Changes to a minibinder against an Alteromonadaceae flavodoxin domain-containing protein

The surface covered by the binder was a patch of loops and adjoining helices on a flavodoxin domain-containing protein from Alteromonadaceae, where hydrophobic and aromatic side chains lay among acidic ones. The 87-residue minibinder faced it with two helices. All structures and outcomes here were computed rather than measured, with the effect of each change inferred from predictions of the complex.

Target sequence: MAHITPPFEIIVGSVLGATEYVADAIKALCDELGFAANVHFQPDLNALDCNSTWIICSSTHGAGDLPDNIQPFYKELTSTSLGNTYYLIGLGDSSYDTYCGAAEKLHQQMQKAGAVELSAPFLIDVLQHPIPEDVAVEWLKQQLA

Starting binder sequence: GEEEKEKQKKEFKRILGRILLQFEELKEIIEKMKENGDPKFDKEKEHFKKKMDRLFNYLSEEFPDDPEFQKEIEKERKKVFEEIEKI

Structure prediction before any mutation:
Amino acid sequence: MAHITPPFEIIVGSVLGATEYVADAIKALCDELGFAANVHFQPDLNALDCNSTWIICSSTHGAGDLPDNIQPFYKELTSTSLGNTYYLIGLGDSSYDTYCGAAEKLHQQMQKAGAVELSAPFLIDVLQHPIPEDVAVEWLKQQLA
Amino acid sequence: GEEEKEKQKKEFKRILGRILLQFEELKEIIEKMKENGDPKFDKEKEHFKKKMDRLFNYLSEEFPDDPEFQKEIEKERKKVFEEIEKI
């Protein structure tokens, strides 16, 4: 059975500030529940604990691209072998046809690297949720219960 | 009751504030695209309008029965779209 392994690595891909609000709220939730967690706004694969559970939070740039800040991390993933577990939270803007493309790219690459999803990616449409951290925290609280 | 009305007012202000914050962030991006001659400017400005319309519609639907909230929503919507048209 796939299992959570703290301390969590919270990995952030951000174009606008909304994803940073999500990451901060997830960190606060982890603190409330007694889980150690580290937030990475400029994620460096070599600095991450690859034996711990990752929580990946990423918005999408335009019609499906990765945010600039997470592109080096994604590139390193393509040559990395993993075995850890992860959650994936995607933020998108449904006014684009493929509004969560970054989340899909990250999900596919994590699986190719050998990581094990703990749940299907959780996708948040920011046009339906102007305060996406409320939804993300409620979802993750249910996952960790 | 008084407690429920105050809770609704706080939530309304919270959501409206986040919508207006997103407006200011996107406006800055679109203005820079225009200054830089970005060929995607016209398309992204139209996208910006659609996004802001959807966000104000969301807020209106969350508080459908309060005429004071509806009046404030329309006031802010008008101001936002007047600013977008100036870009």
């Amino acid at each position: 059975m796939a299992h959570i392994t703290p301390p969590f690595e919270i990995i952030v891909g951000s174009v606008l500030g909304a994803t940073e609000y999500v990451a901060d709220a997830i960190k606060a939730l982890c603190d409330e529940l007694g889980f150690a967690a580290n937030v990475h706004f400029q994620p460096d694969l070599n600095a991450l604990d690859c034996n711990s559970t990752w929580i990946i939070c990423s918005s999408t740039h335009g019609a499906g691209d990765l945010p600039d800040n997470i592109q080096p991390f994604y590139k390193e993933l393509t040559s990395t072998s993993l075995g850890n577990t992860y959650y994936l939270i995607g933020l998108g803007d449904s006014s684009y046809d493929t509004y969560c493309g970054a989340a899909e790219k990250l999900h596919q690459q994590m699986q190719k690297a050998g990581a094990v999803e703990l749940s299907a990616p959780f996708l948040i449409d920011v046009l339906q949720h102007p305060i996406p951290e409320d939804v993300a925290v409620e979802w993750l609280k249910q996952q960790l219960a | 009751g008084e407690e429920e009305k105050e809770k609704q007012k706080k939530e309304f202000k919270r959501i409206l504030g986040r919508i207006l914050l997103q407006f200011e962030e996107l406006k800055e991006i679109i203005e820079k695209m225009k200054e830089n001659g970005d060929p995607k400017f016209d398309k992204e400005k139209e996208h910006f309008k659609k996004k802001m319309d959807r966000l104000f519609n969301y807020l209106s639907e969350e508080f459908p029965d309060d005429p004071e909230f509806q009046k404030e929503i329309e006031k802010e919507r008008k101001k936002v779209f007047e600013e977008i048209e100036k870009i």

A script chose the changes. Each variant was built on the incumbent, the best design up to that point, and compared with it. Changed residues always belonged to the binder.

The first variant changed Arg18 to Val in helix 1. The arginine lay against the target's Tyr21 and Ile131 and formed a salt bridge with Glu133. On this prediction, the change would make binding much weaker, and it was dropped. No reliable complex emerged. A short, uncharged valine presumably could neither span the hydrophobic surface nor pair with the acid.

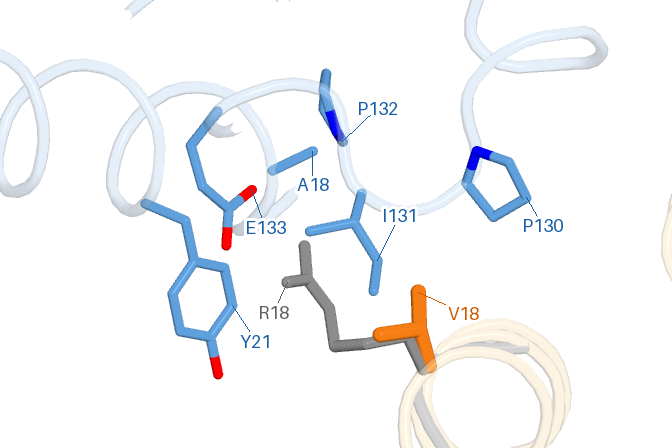
Arg18 to Val, overlaid on the earlier pose near target Tyr21, Ile131 and Glu133, with the old side chain gray, the new one orange and target residues blue. Only one of the repeated predictions is pictured each time, with dashes for its possible hydrogen bonds; a bond that most other predictions lack is treated as absent in the text.

The next variant combined Arg14 to Met, Arg18 to Ala and Leu55 to Pro. Both arginines touched the target's Ile131, pairing with Asp134 and Glu133 respectively, while Leu55 in helix 2 rested on Leu127 and Pro130. The result was a large loss of predicted affinity. The binder's position became uncertain. Removing both charges and putting proline in a helix were each plausible causes, but could not be separated.

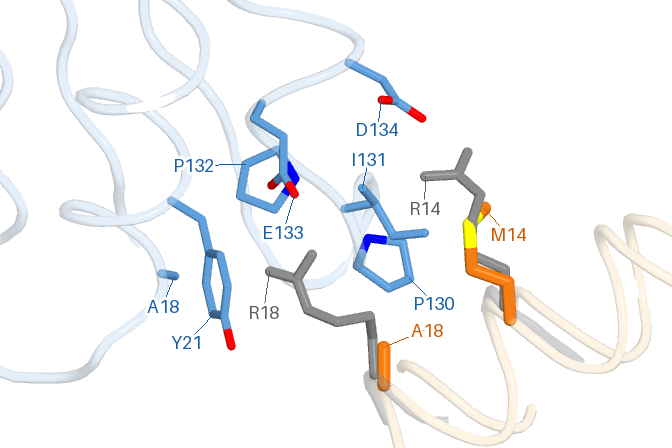
Arg18 to Ala and Arg14 to Met, overlaid on the earlier pose near target Ile131, Glu133 and Asp134.

Arg14 to Glu was tried with Glu44 to Ile. Arg14 paired with the target's Asp134, and Glu44 in helix 2 hydrogen-bonded to its Tyr96. Carrying both, the binder was predicted to attach far less firmly. It had no dependable placement. Glutamate might have repelled Asp134, and isoleucine's side chain could not accept a hydrogen bond, so either could have been responsible.

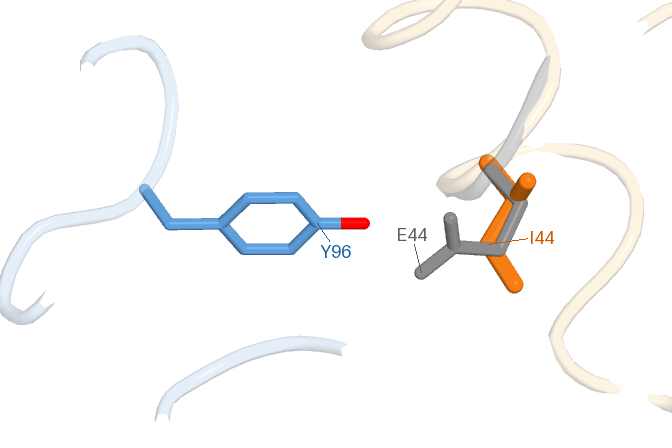
Glu44 to Ile, overlaid on the earlier pose beside target Tyr96.

Another variant paired Leu26 to Val with Arg54 to Ser. Leu26 in helix 1 touched the target's Leu16, and Arg54 in helix 2 lay on its Leu127. Set against the incumbent, the variant was predicted to bind tighter, and both changes were carried forward. Val26 only grazed Leu16, while Ser54 stayed against Leu127. Smaller side chains may have let the helices settle better, but no new contact explained the gain and neither change was tested alone.

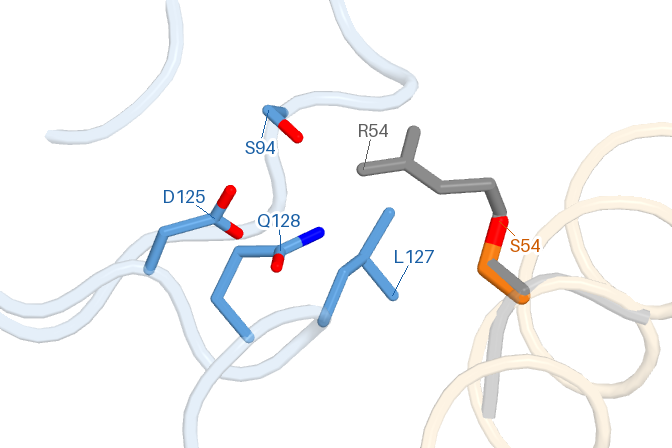
Arg54 to Ser near target Asp125, Leu127 and Gln128.

Leu55 to Asn replaced the helix 2 residue resting on the target's Leu127 and Pro130. On this prediction, the change would strengthen binding, and it was kept. Asn55 still touched Pro130 and now hydrogen-bonded to the backbone of Val126 and Leu127, while binder Ser54 also bonded to the Leu127 backbone. Binder Lys51 lost its salt bridge to target Asp93, and binder Tyr58 its contact with Gln128. Satisfying the loop's exposed backbone groups, which leucine could not do, probably outweighed those losses.

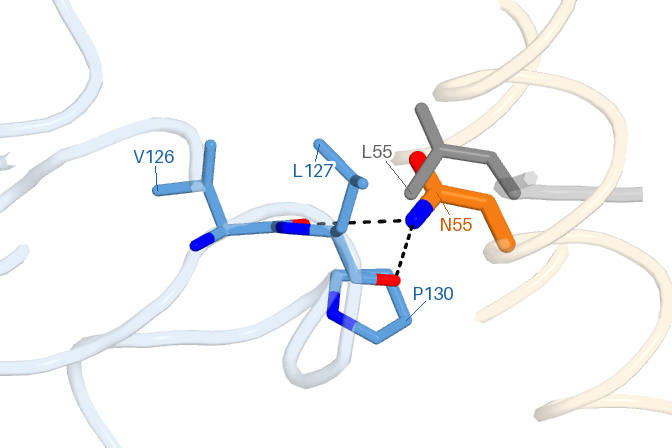
Leu55 to Asn beside target Val126, Leu127 and Pro130.

Glu44 to Gln removed the charge from a residue that both hydrogen-bonded to and leaned on the target's Tyr96. Predicted affinity fell sharply, and the glutamate stayed. Gln44 kept the hydrogen bond but not the packing, and binder Asn55 lost both backbone bonds. A carboxylate generally accepts a tyrosine's hydrogen bond more strongly than an amide does, so it may have held helix 2 in place better.

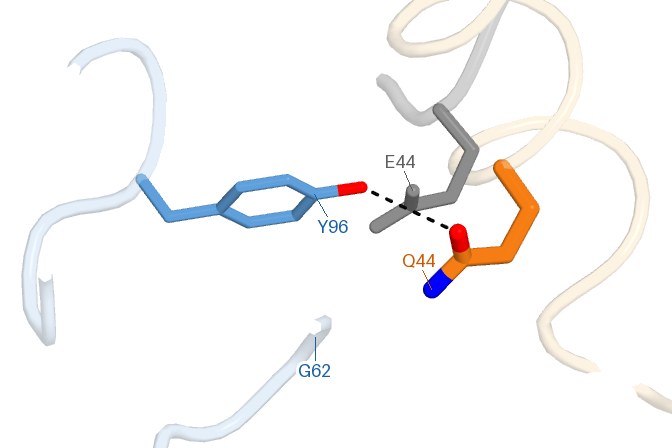
Glu44 to Gln near target Gly62 and Tyr96.

Lys50 to Tyr altered a helix 2 residue that touched the target's Ser95. Carrying the tyrosine, the binder was expected to attach less firmly, so the incumbent stood. The ring reached both Ser95 and Leu127, but binder His47 no longer packed against Ser95. The added bulk may have crowded that neighbor.

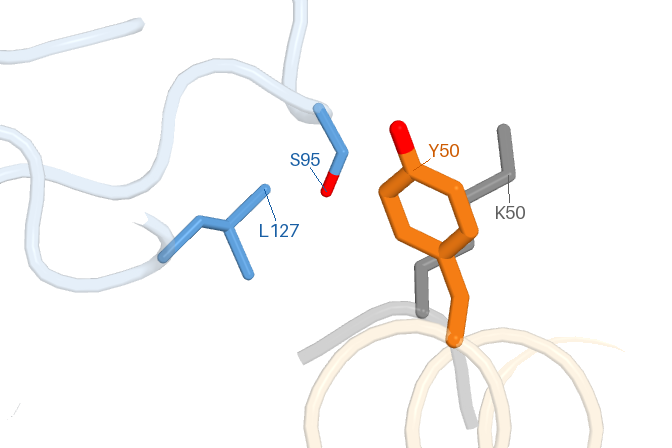
Lys50 to Tyr beside target Ser95 and Leu127.

Tyr58 to Phe took the hydroxyl off a helix 2 ring that rested on the target's Pro130. Variant and incumbent were predicted to bind about equally, and the tyrosine was retained. Phe58 made the same contact, suggesting that the hydroxyl added little to the packing of ring against proline.

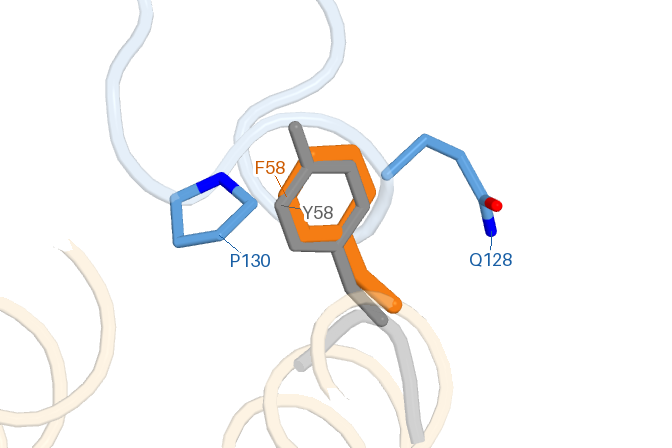
Tyr58 to Phe near target Gln128 and Pro130.

Arg18 to Lys exchanged one positive side chain for another at the position touching the target's Tyr21, Ile131 and Glu133. On this prediction, binding would be much weaker, and the change was discarded. Lys18 kept the salt bridge and the Ile131 contact but missed Tyr21. Elsewhere in the binder, Ile19 left target Pro130 and Asn55 lost its backbone bonds. Charge alone was apparently insufficient: arginine's long reach and flat guanidinium group, well suited to an aromatic ring, probably mattered too.

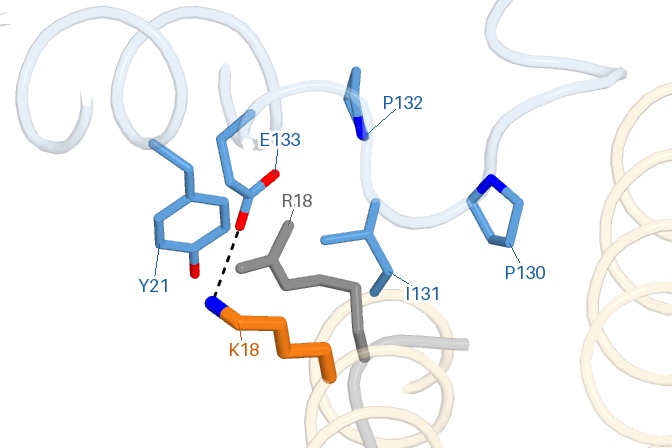
Arg18 to Lys near target Tyr21, Ile131 and Glu133.

Lys51 to Asn shortened a helix 2 side chain that lay along the target's Leu127. This gave a large drop in predicted affinity and was not kept. Asn51 hardly reached Asp93 or Leu127. Binder Leu21 and Glu25 gained contacts with target Tyr21, but Ile19 lost its packing on target Pro130, Glu44 its packing on Tyr96, and His47 its hydrogen bond to Ser95. Lysine's hydrocarbon stretch had likely supplied nonpolar cover that asparagine could not.

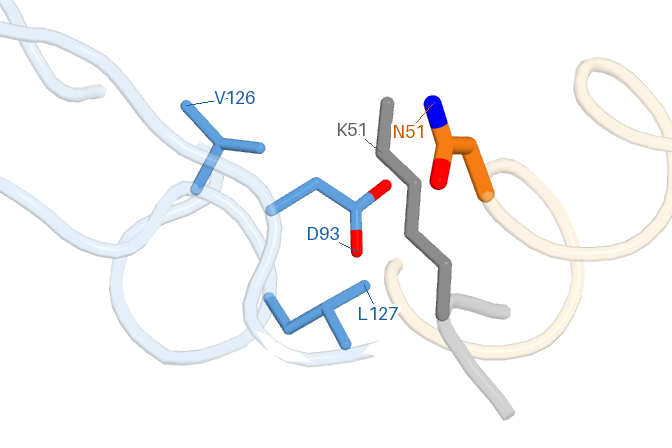
Lys51 to Asn near target Asp93, Val126 and Leu127.

Arg14 to Lys, Arg18 to Met and Tyr58 to Ser came together. The arginines paired with the target's Asp134 and Glu133 and flanked Ile131, and the tyrosine covered Pro130. With all three, the binder was predicted to hold far less firmly. No trustworthy arrangement was found. Losing Arg18 might have sufficed, given the earlier single changes there, so the other two could not be judged.

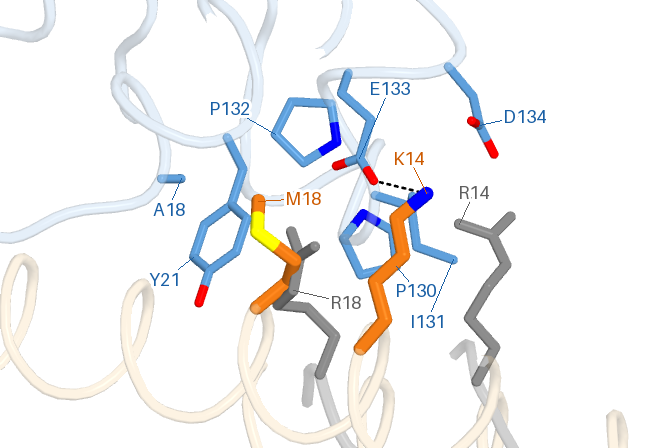
Arg18 to Met and Arg14 to Lys near target Tyr21, Ile131, Glu133 and Asp134.

Tyr58 to Trp enlarged the ring on the target's Pro130. Compared with the incumbent, the variant was predicted to bind more weakly and was set aside. Trp58 still touched Pro130. In helix 1, Leu21 and Glu25 gained contacts with target Tyr21, and Gln22 bonded to the backbone of target Leu16, but Asn55 in helix 2 lost both backbone bonds. The larger ring may have tilted the binder away from that loop.

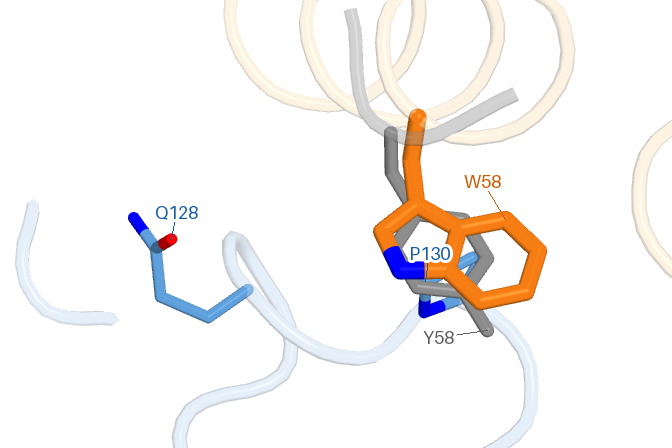
Tyr58 to Trp near target Gln128 and Pro130.

Arg14 to Trp, Glu44 to Trp and Ser54 to Leu were combined. The original residues bonded to the target's Asp134, Tyr96 and Leu127 backbone, respectively. On this prediction, the set would greatly weaken binding, and it was rejected. The complex could not be modelled with confidence. Trading three polar partners for bulky hydrophobic groups was a likely cause, though their separate shares were unknown.

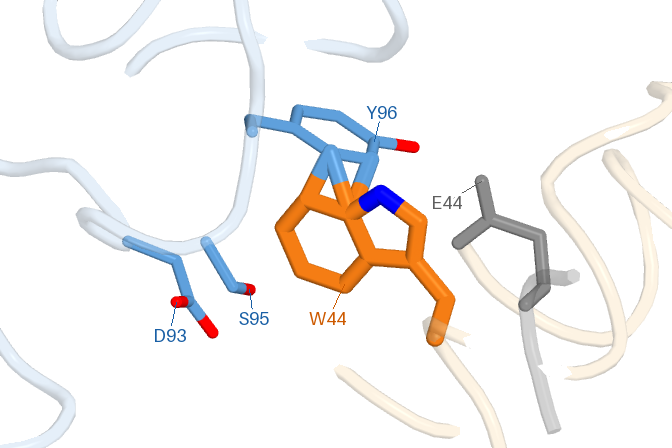
Glu44 to Trp near target Asp93, Ser95 and Tyr96.

Lys50 to Ile returned to the position touching the target's Ser95. The variant showed a gain in predicted affinity and became the incumbent. Ile50 touched the same serine, so the contacts did not explain the result. A compact, uncharged side chain may have fitted there more readily than flexible lysine or bulky tyrosine.

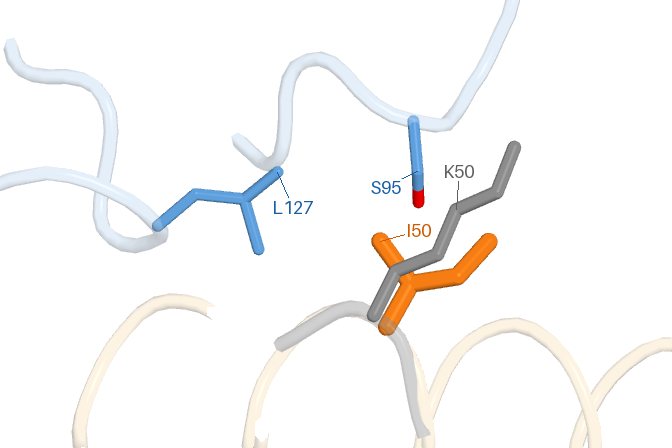
Lys50 to Ile beside target Ser95 and Leu127.

Ile50 to Leu was paired with Asn55 to Ala. Ile50 rested on the target's Ser95, while Asn55 bonded to the Val126 and Leu127 backbone and touched Pro130. Carrying the pair, the binder was expected to attach much less firmly, and neither was kept. Leu50 only brushed Leu127, and Ala55 retained just the Pro130 contact. Binder Lys51 regained Asp93 but left Leu127, while binder Arg14 and Ile19 lost packing on Ile131 and Pro130, respectively. The missing backbone bonds were a likely factor, although the leucine could also have contributed.

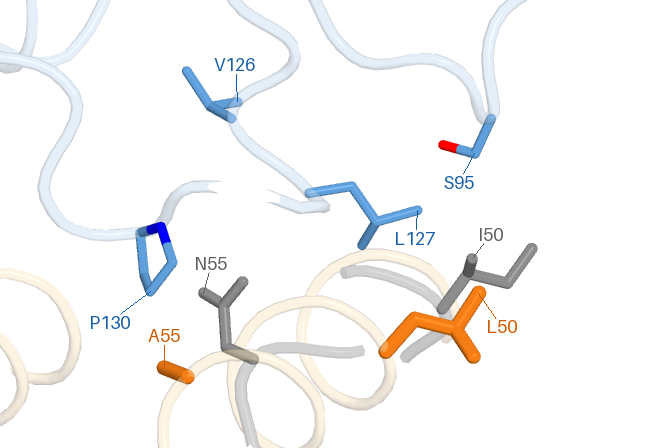
Asn55 to Ala and Ile50 to Leu near target Ser95, Val126, Leu127 and Pro130.

Lys51 to Leu came with Ser60 to Ala and Asp66 to Asn. Lys51 lay on the target's Leu127, whereas Ser60 in helix 2 and Asp66 in a loop had no consistent target contact. Against the incumbent, this variant was predicted to bind tighter, and all three were adopted. Leu51 covered both Val126 and Leu127, and the other two stayed clear of the target. Broader hydrophobic packing would fit the earlier result with asparagine, but the leucine's effect was not isolated.

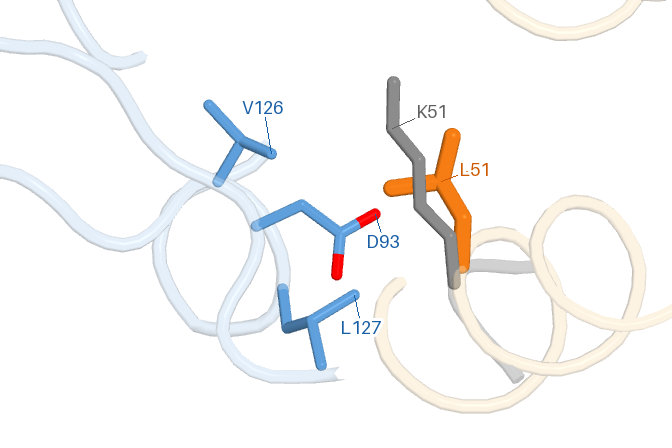
Lys51 to Leu near target Asp93, Val126 and Leu127.

Lys40 to Ala trimmed a helix 2 residue with no lasting target contact. On this prediction, binding would be about the same, and the lysine remained. Ala40 also made no regular contact, as expected for a position outside the interface.

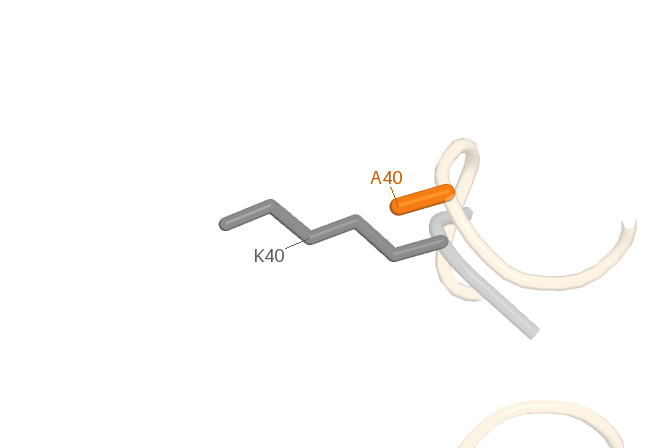
Lys40 to Ala, with no target residue close enough to be drawn.

The best design overall carried Leu26 to Val, Lys50 to Ile, Lys51 to Leu, Arg54 to Ser, Leu55 to Asn, Ser60 to Ala and Asp66 to Asn. Its interface was modelled with confidence, and it was predicted to bind far more strongly than the starting design.

Final binder sequence: GEEEKEKQKKEFKRILGRILLQFEEVKEIIEKMKENGDPKFDKEKEHFKILMDSNFNYLAEEFPDNPEFQKEIEKERKKVFEEIEKI

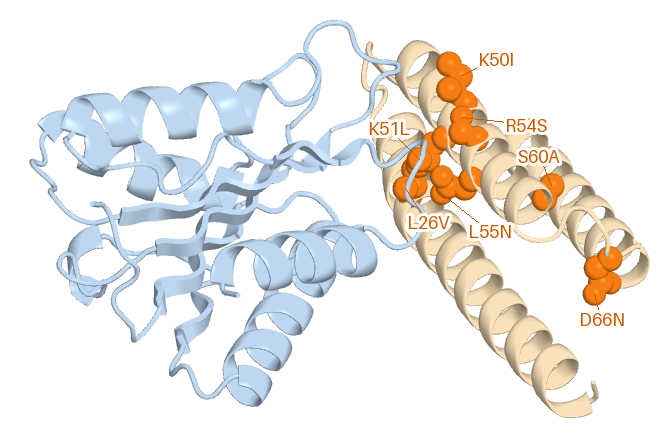
The whole final complex, with the target pale blue, the binder pale orange and side chains that differ from the start as orange spheres.

On helix 1, the predictions favored arginine at binder position 18, spanning the target's Tyr21, Ile131 and Glu133. Arg14 paired with target Asp134, though it was never changed alone. Binder Ile15 and Ile19 supplied hydrophobic cover around target Pro130, with Leu21 on target Tyr21 and Ile29 on target Leu16; these were not varied.

On helix 2, the predictions favored glutamate at 44 for the target's Tyr96, beside His47 on Ser95, and compact isoleucine at 50. The target loop from Val126 to Pro130 appeared to want nonpolar bulk at binder position 51, asparagine at 55 to bond with its backbone, and tyrosine or phenylalanine at 58, with a small serine accommodated at 54. The changes to avoid were valine or even lysine at 18, glutamine at 44, asparagine at 51, and oversized rings such as tyrosine at 50 or tryptophan at 58. Added contacts elsewhere did not rescue predicted binding in variants that lost Asn55's backbone hydrogen bonds.